# Nanobody mutations against a Caudoviricetes peptidase

Target, a peptidase from Caudoviricetes: MRKLEIESLEELEAIFREKTVDMTDNIREGIEEAMKNKKKTAILFEIFMDGMDTSFEISLASKEWITALENCLKHYGEWEMSDEAIDTYLLIKELKSKKL

Starting nanobody, numbered sequentially: EVQLVESGGGLVQAGGSLRLSCAASGFTFRVLQRTWYRQAPGKEREWVAAITSGGRTNYADSVKGRFTISRDNSKNTVYLQMNSLKPEDTAVYYCNVTTDFIDGLNSQYWGQGTQVTVSS

Folding the sequences together gives this model.
């Protein structure tokens, strides 16, 4: 789980909309960890925002994992990151085999 | 600013009742679900009960028939009515709010917890 320090919700939204390699890695790795631990929700980030007494988490429910990994696969392909694309494809296959 | 304020915990005898409250405010994103969790010493956090924005409720098997989750939308507050309490219900109870976010992601917000102690 990655920890992020931000000043505002606007900053947080911008980070997620940029679709960086780092964010994509964290999404894939968070889903993989949740799969290994047999969880129904992947906890991806813990957010510490200025002016809040407590942190909050960014998460992804298991019904969304295949779609999220397909987006990761697309991004890794666009970036020509073959190893990460292969790893992502294998996770997608594993999830689809469980549905069968 | 997002705020979750839990209250209603305390010490109670076995067979007794408590009502927990979780007041929530300041959310920019749409609230989808309100959930109670609990954590006993030395154990992993356990899901207890949930209520969706549409009003649908679900309960863990260990509390069905004894606990009731409800809400008061005018106060942005969710309640957990706990009846027929047992020593094994002793735990810190946490309020959780799930909102939507970007691209199918959710945000999860946690209260600080309220202690429930059930004596035999």
């Amino acid at each position: 789980m990655r920890k992020l320090e931000i000043e505002s919700l606007e900053e947080l939204e911008a980070i997620f909309r940029e679709k960086t390699v780092d964010m994509t890695d964290n999404i894939r790795e968070g889903i993989e960890e949740a799969m290994k631990n047999k969880k129904k929700t992947a906890i991806l980030f813990e957010i510490f925002m200025d002016g809040m007494d407590t942190s909050f988490e960014i998460s992804l429910a298991s019904k969304e994992w295949i779609t999220a990994l397909e987006n990761c696969l697309k991004h890794y392909g666009e970036w020509e990151m073959s190893d990460e694309a292969i790893d992502t494809y294998l996770l997608i296959k594993e999830l689809k085999s469980k549905k069968l | 600013e997002v705020q979750l304020v839990e209250s209603g915990g305390g010490l109670v005898q076995a067979g007794g009742s408590l009502r927990l409250s979780c007041a929530a405010s300041g959310f920019t994103f749409r609230v989808l679900q309100r959930t109670w969790y609990r954590q006993a010493p030395g154990k992993e956090r356990e899901w207890v009960a949930a209520i969706t924005s549409g009003g649908r409720t679900n309960y863990a098997d260990s509390v069905k028939g004894r606990f009731t989750i409800s809400r008061d939308n005018s106060k942005n507050t969710v309640y957990l009515q706990m009846n027929s309490l047992k020593p094994e219900d002793t735990a810190v109870y946490y309020c959780n709010v799930t909102t939507d976010f970007i691209d199918g992601l959710n945000s999860q917000y946690w209260g600080q917890g309220t202690q429930v102690t059930v004596s035999s």

All structures and binding effects here are computed predictions, not measurements.

## Step 1: Y109S

Binder Y109, in CDR3, packs against target F56. Is Y109S predicted to weaken or strengthen binding relative to the parent sequence, the best design so far?

Result: It weakens binding sharply. No reliable pose emerges, probably because serine is too small and polar to cover F56.

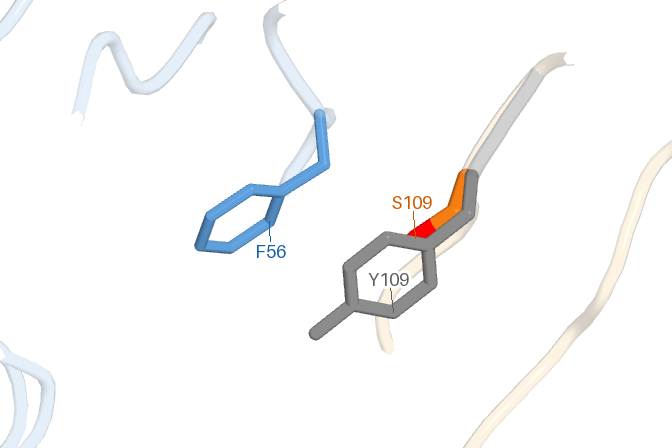
Y109S on the parent's pose, with the old side chain gray, the new one orange and target F56 blue. Here and below, any dashes link polar atoms that lie close in one sampled model; only those that persist from model to model count as bonds in the text.

## Step 2: Y109F

The same tyrosine, resting on target F56, loses its hydroxyl. How does Y109F fare in the model?

Result: It fares worse. The pose shifts: F109 touches target L12, F56 and I58, but binder F101 and L105 lose hydrophobic contacts, which may outweigh gains elsewhere.

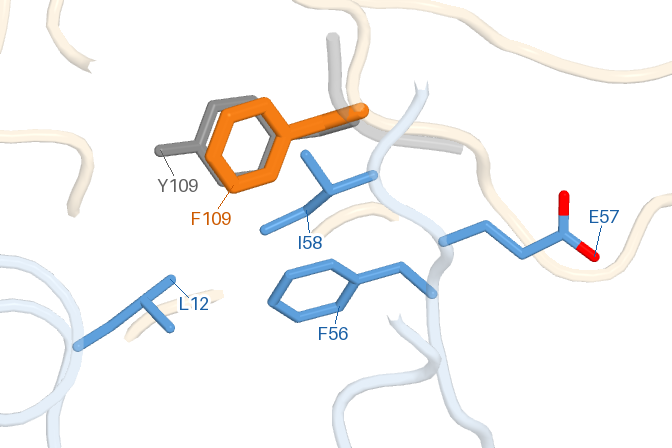
Y109F near target L12, F56, E57 and I58, with the old binder laid onto the new pose.

## Step 3: I102F

Binder I102, in CDR3, contacts target F16. Predict which way I102F shifts affinity.

Result: Downward; affinity likely drops. The ring reaches target E13, F16 and R17, so contact counts alone do not explain the loss.

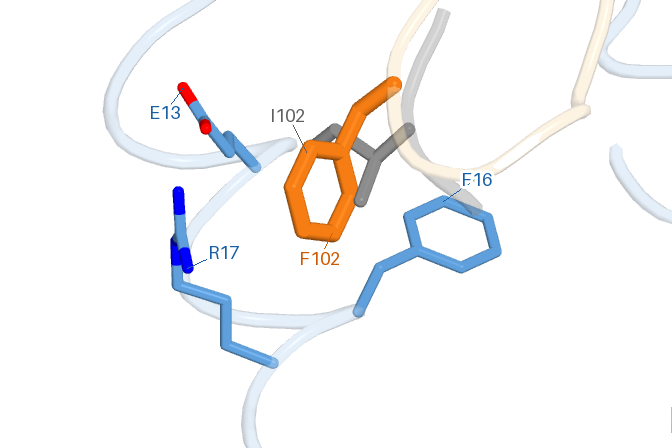
I102F beside target E13, F16 and R17.

## Step 4: F101V

Binder F101, in CDR3, lies against target L12, F16 and I58. Is F101V likely to gain or lose affinity?

Result: It is likely to lose affinity. Valine keeps only F16, apparently too short to bridge this hydrophobic patch between helix and strand.

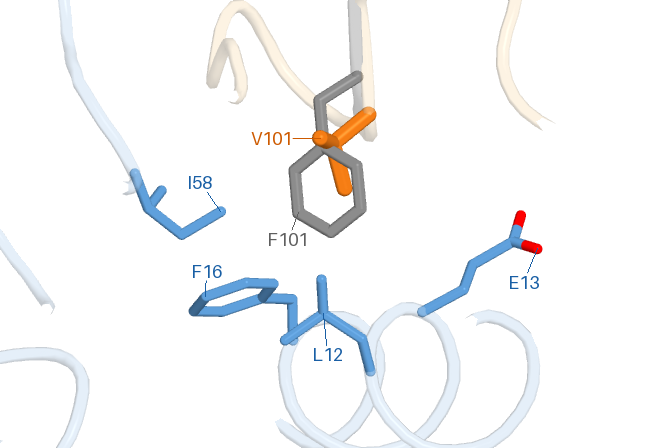
F101V with target L12, E13, F16 and I58.

## Step 5: Y109R

Arginine replaces the tyrosine covering target F56. Is Y109R predicted to bind less well than the parent sequence?

Result: Yes, far less well. The model finds no convincing pose; a flexible, charged side chain seems a poor substitute for the ring.

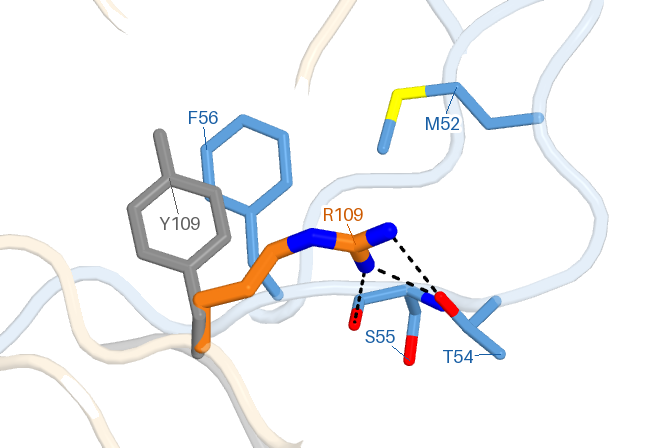
Y109R near target M52, T54, S55 and F56.

## Step 6: D103A

Binder D103, in CDR3, forms a salt bridge with target K19. By your estimate, does D103A strengthen, weaken or preserve binding?

Result: It weakens binding, by this prediction. Alanine makes no lasting contact, and binder F29 loses target E13. The missing charge pair is the likely cause.

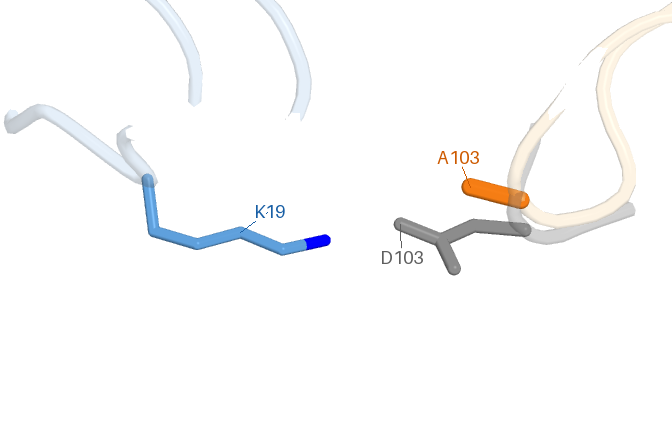
D103A beside target K19.

## Step 7: F29Y

Binder F29, in CDR1, packs against target L9 and E13. Is F29Y predicted to weaken or strengthen binding?

Result: It strengthens binding, and F29Y joins the parent sequence. Tyrosine hydrogen-bonds to E13, which binder F101 now also touches. A hydroxyl plausibly suits this acidic neighbor better than a bare ring edge.

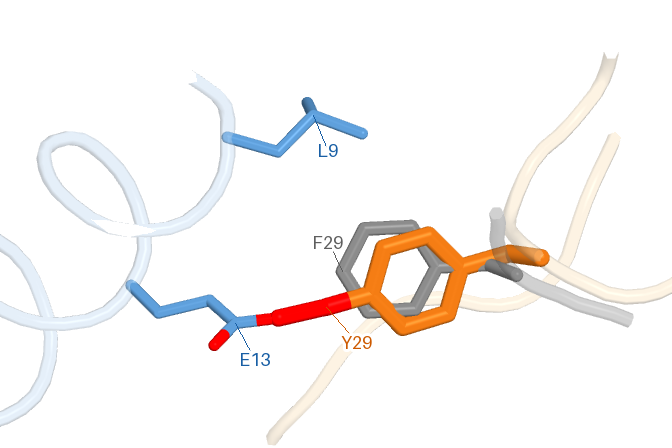
F29Y with target L9 and E13.

## Step 8: V31I

Binder V31, in CDR1, has no persistent target contact. How does V31I fare in the model?

Result: About equally, and valine stays. Isoleucine makes no lasting contact either, so its extra carbon probably has nothing to grip.

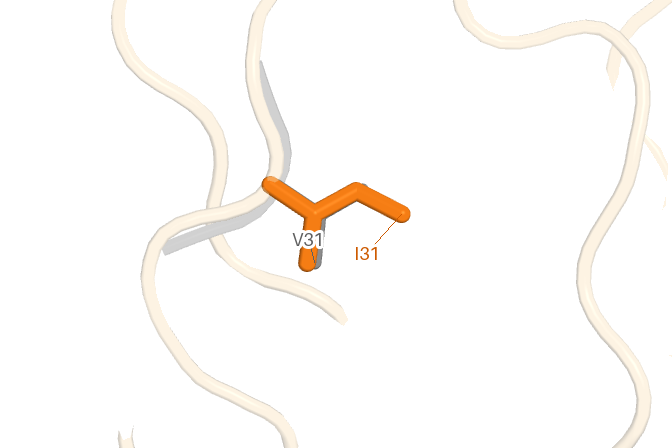
V31I, with no target residue near enough to draw.

## Step 9: G104A

Binder G104, in CDR3, only grazes target L60 and E64. Predict which way G104A shifts affinity.

Result: Neither way; affinity is likely unchanged, and glycine stays. The methyl group meets E64, but a small nonpolar contact with a charged residue presumably adds little.

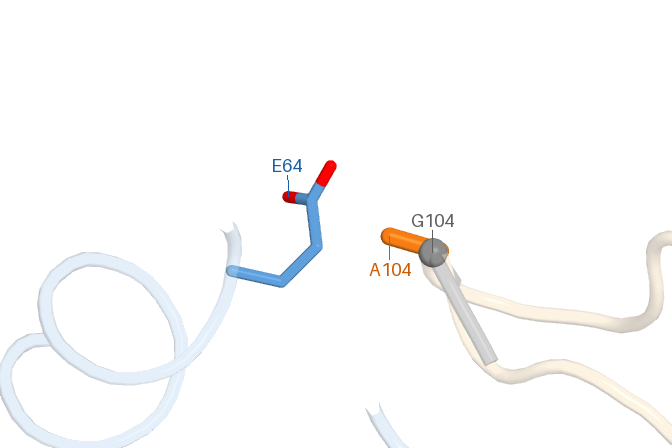
G104A beside target E64.

## Step 10: F101P

Binder F101 now touches target L12, E13, F16 and I58. Is F101P likely to gain or lose affinity?

Result: It is likely to lose a great deal. No dependable pose is found. Proline removes the aromatic ring and constrains the backbone, and either could disrupt the loop's fit.

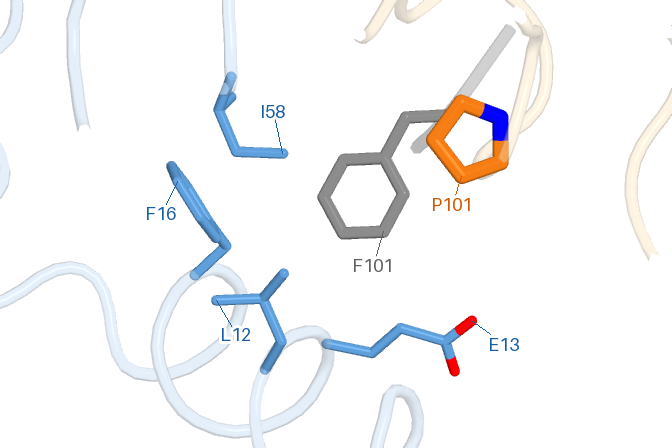
F101P on the parent's pose, with target L12, E13, F16 and I58.

## Step 11: Y109F

With F29Y in place, binder Y109 contacts target M52 and F56. Is Y109F predicted to bind less well than this parent sequence?

Result: No, about as well, and tyrosine stays. Phenylalanine keeps both contacts. Unlike in step 2, the pose holds, suggesting that the hydroxyl's value depends on the surrounding design.

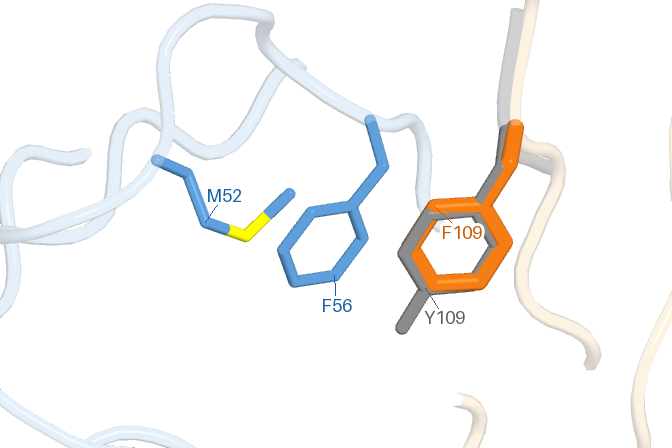
Y109F with target M52 and F56.

## Step 12: L105F

Binder L105, in CDR3, sits against target F16, I58 and L60. By your estimate, does L105F strengthen, weaken or preserve binding?

Result: It strengthens binding, by this prediction, and L105F joins F29Y in the parent sequence. Phenylalanine keeps those partners and adds target I27 and L44, apparently filling a hydrophobic pocket more completely.

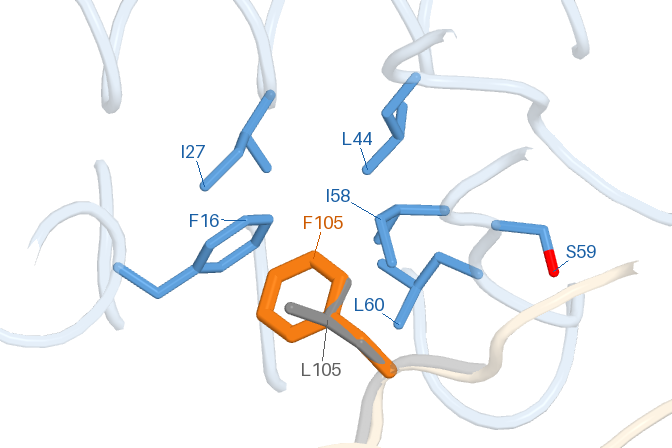
L105F among target F16, I27, L44, I58, S59 and L60.

## Step 13: F101Y

The binder ring touching target L12, E13, F16 and I58 gains a hydroxyl. Is F101Y predicted to weaken or strengthen binding?

Result: It weakens binding. Tyrosine keeps the hydrophobic partners but loses E13, while binder Y29 loses contact with target L9. The hydroxyl may fit poorly in this largely nonpolar site.

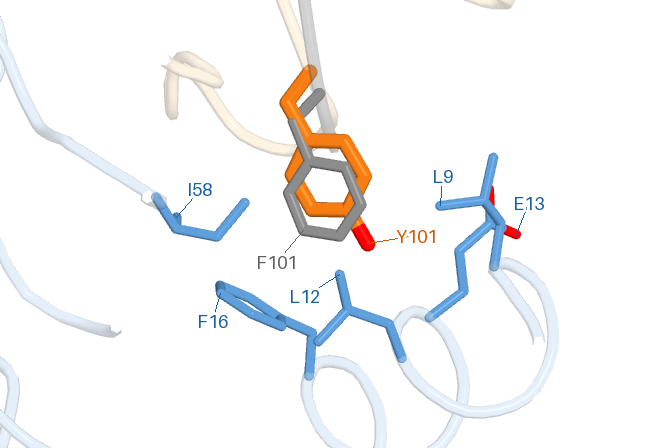
F101Y with target L9, L12, E13, F16 and I58.

## Step 14: F105V

Binder F105 contacts target F16, I27, L44, I58 and L60. How does F105V fare in the model?

Result: It fares far worse. Valine reaches only F16 and I58, probably leaving much of the pocket empty. The order of valine, leucine and phenylalanine suggests that nonpolar bulk pays here.

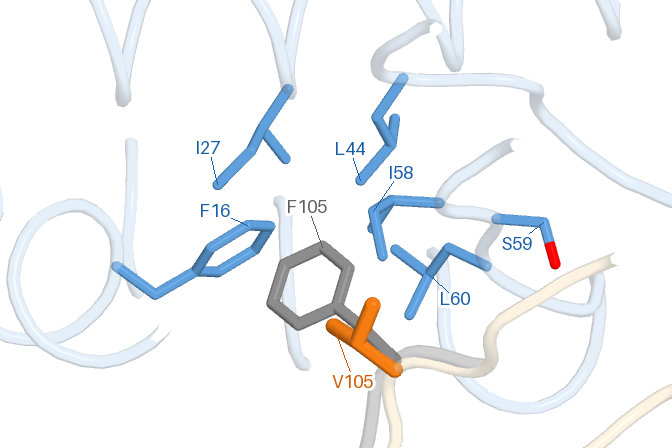
F105V among target F16, I27, L44, I58, S59 and L60.

## Step 15: N106P

Binder N106, in CDR3, makes a backbone-to-backbone hydrogen bond with target S59. Predict which way N106P shifts affinity.

Result: Steeply downward, by prediction, with no credible pose. Proline lacks a backbone NH and restricts the chain's shape, so it probably breaks the pairing with the target strand.

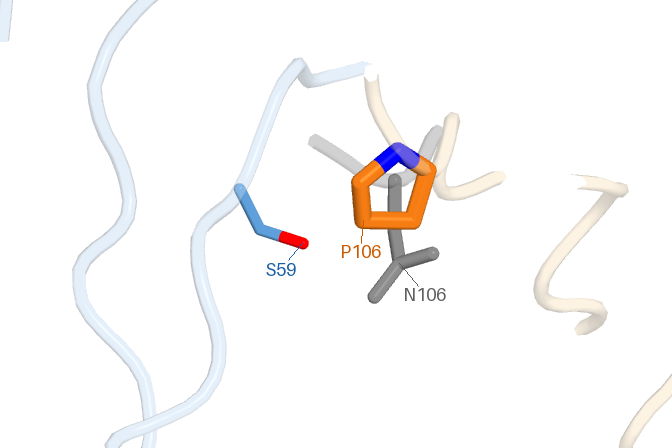
N106P on the parent's pose, beside target S59.

## Step 16: Q108F

Binder Q108, in CDR3, pairs with the backbone of target E57 and hydrogen-bonds to target S59. Is Q108F likely to gain or lose affinity?

Result: It is likely to lose affinity. Phenylalanine keeps the backbone bond and packs against target T41, I43 and S59, but this seemingly cannot make up for the lost hydrogen bond to S59.

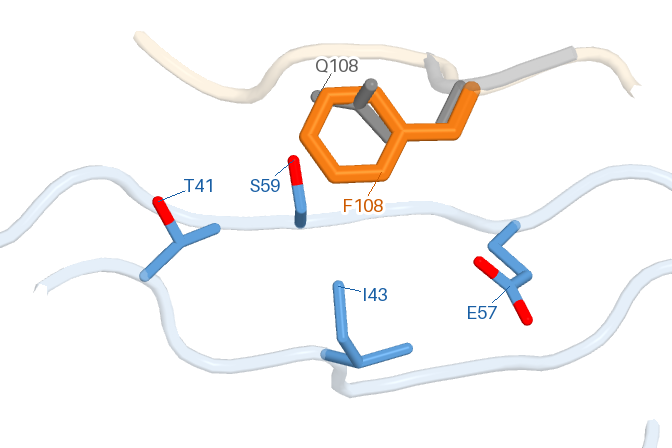
Q108F near target T41, I43, E57 and S59.

## Step 17: Y109W

A larger ring system replaces the tyrosine lying on target M52 and F56. Is Y109W predicted to bind less well than the parent sequence?

Result: No, about as well, and tyrosine stays. Tryptophan touches the same residues, suggesting that this site wants an aromatic face but does not reward extra size.

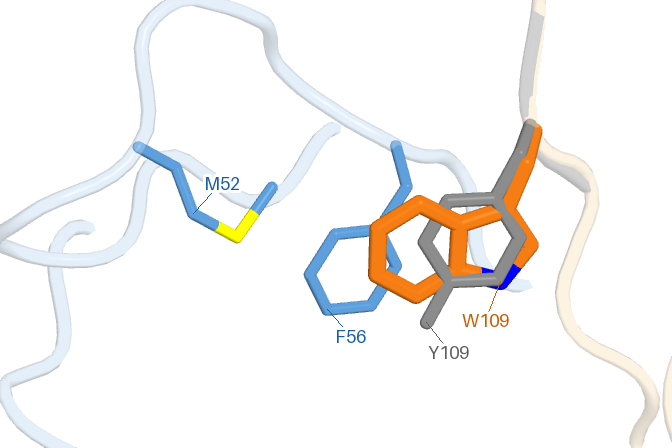
Y109W with target M52 and F56.

## Step 18: Q108H

Histidine replaces the glutamine that hydrogen-bonds to target E57 and S59. By your estimate, does Q108H strengthen, weaken or preserve binding?

Result: It preserves binding, by this prediction, and glutamine stays. Histidine keeps both bonds and packs against E57. Set beside Q108F, this suggests that a ring is acceptable if it can still hydrogen-bond to S59.

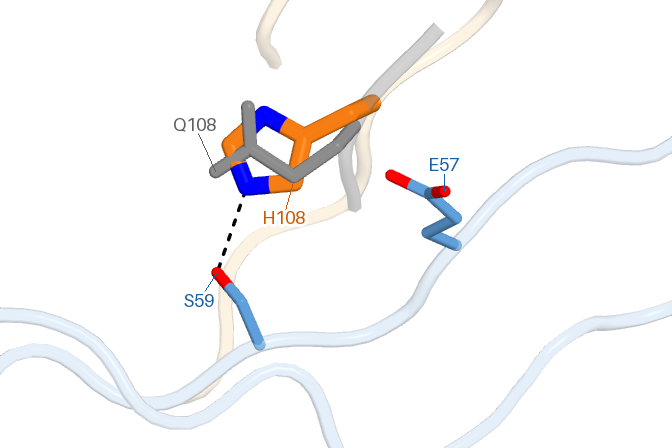
Q108H with target E57 and S59.

## Step 19: F105H

Histidine replaces the binder phenylalanine nestled among target F16, I27, L44, I58 and L60. Is F105H predicted to weaken or strengthen binding?

Result: It weakens binding greatly, leaving no trustworthy pose. Histidine is aromatic but smaller and polar, and its nitrogens would probably lack partners among these hydrophobic side chains.

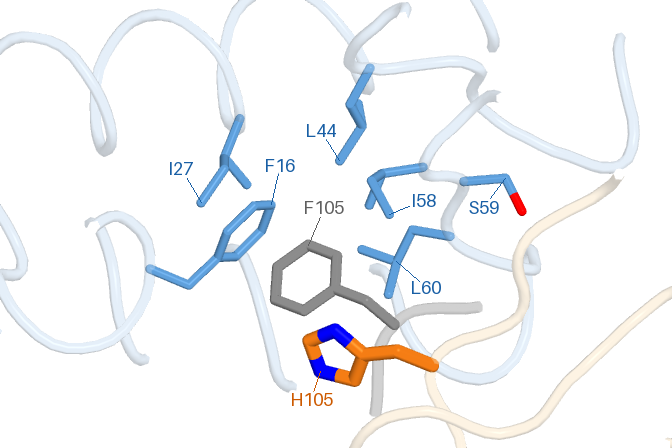
F105H on the parent's pose, among target F16, I27, L44, I58, S59 and L60.

## What this target wants

The best design carries F29Y/L105F and is predicted to bind far better than the starting nanobody.

Final sequence: EVQLVESGGGLVQAGGSLRLSCAASGFTYRVLQRTWYRQAPGKEREWVAAITSGGRTNYADSVKGRFTISRDNSKNTVYLQMNSLKPEDTAVYYCNVTTDFIDGFNSQYWGQGTQVTVSS

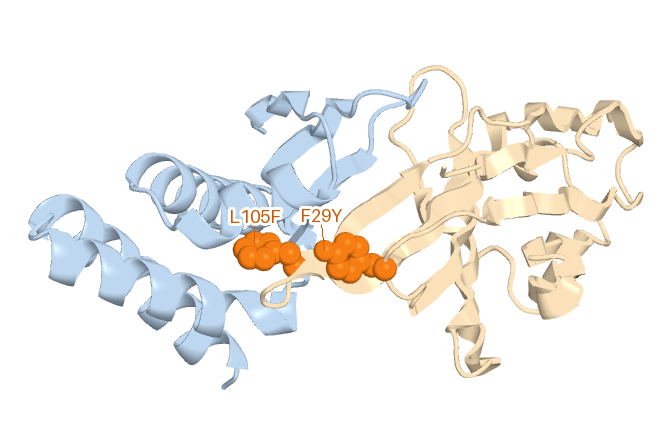
The final complex, with the target pale blue, the binder pale orange and the mutated side chains as orange spheres.

The predictions favor an interface carried mainly by CDR3, with phenylalanines at binder positions 101 and 105 covering the hydrophobic surface around target F16 and I58. Binder position 109 needs an aromatic ring against target M52 and F56, with tyrosine a dependable choice. At position 102, isoleucine is preferred to phenylalanine.

Around this core, the predictions favor matched polar groups: binder Y29 for target E13, binder D103 for target K19, and glutamine or histidine at binder position 108 for target S59. The backbone at binder positions 106 and 108 should stay free to pair with the target strand.

They disfavor smaller or more polar side chains at binder positions 101 and 105, serine or arginine at 109, proline at 101 or 106, and trading the hydrogen bond at 108 for packing alone. Adding a carbon at 31 or 104 brings no predicted benefit.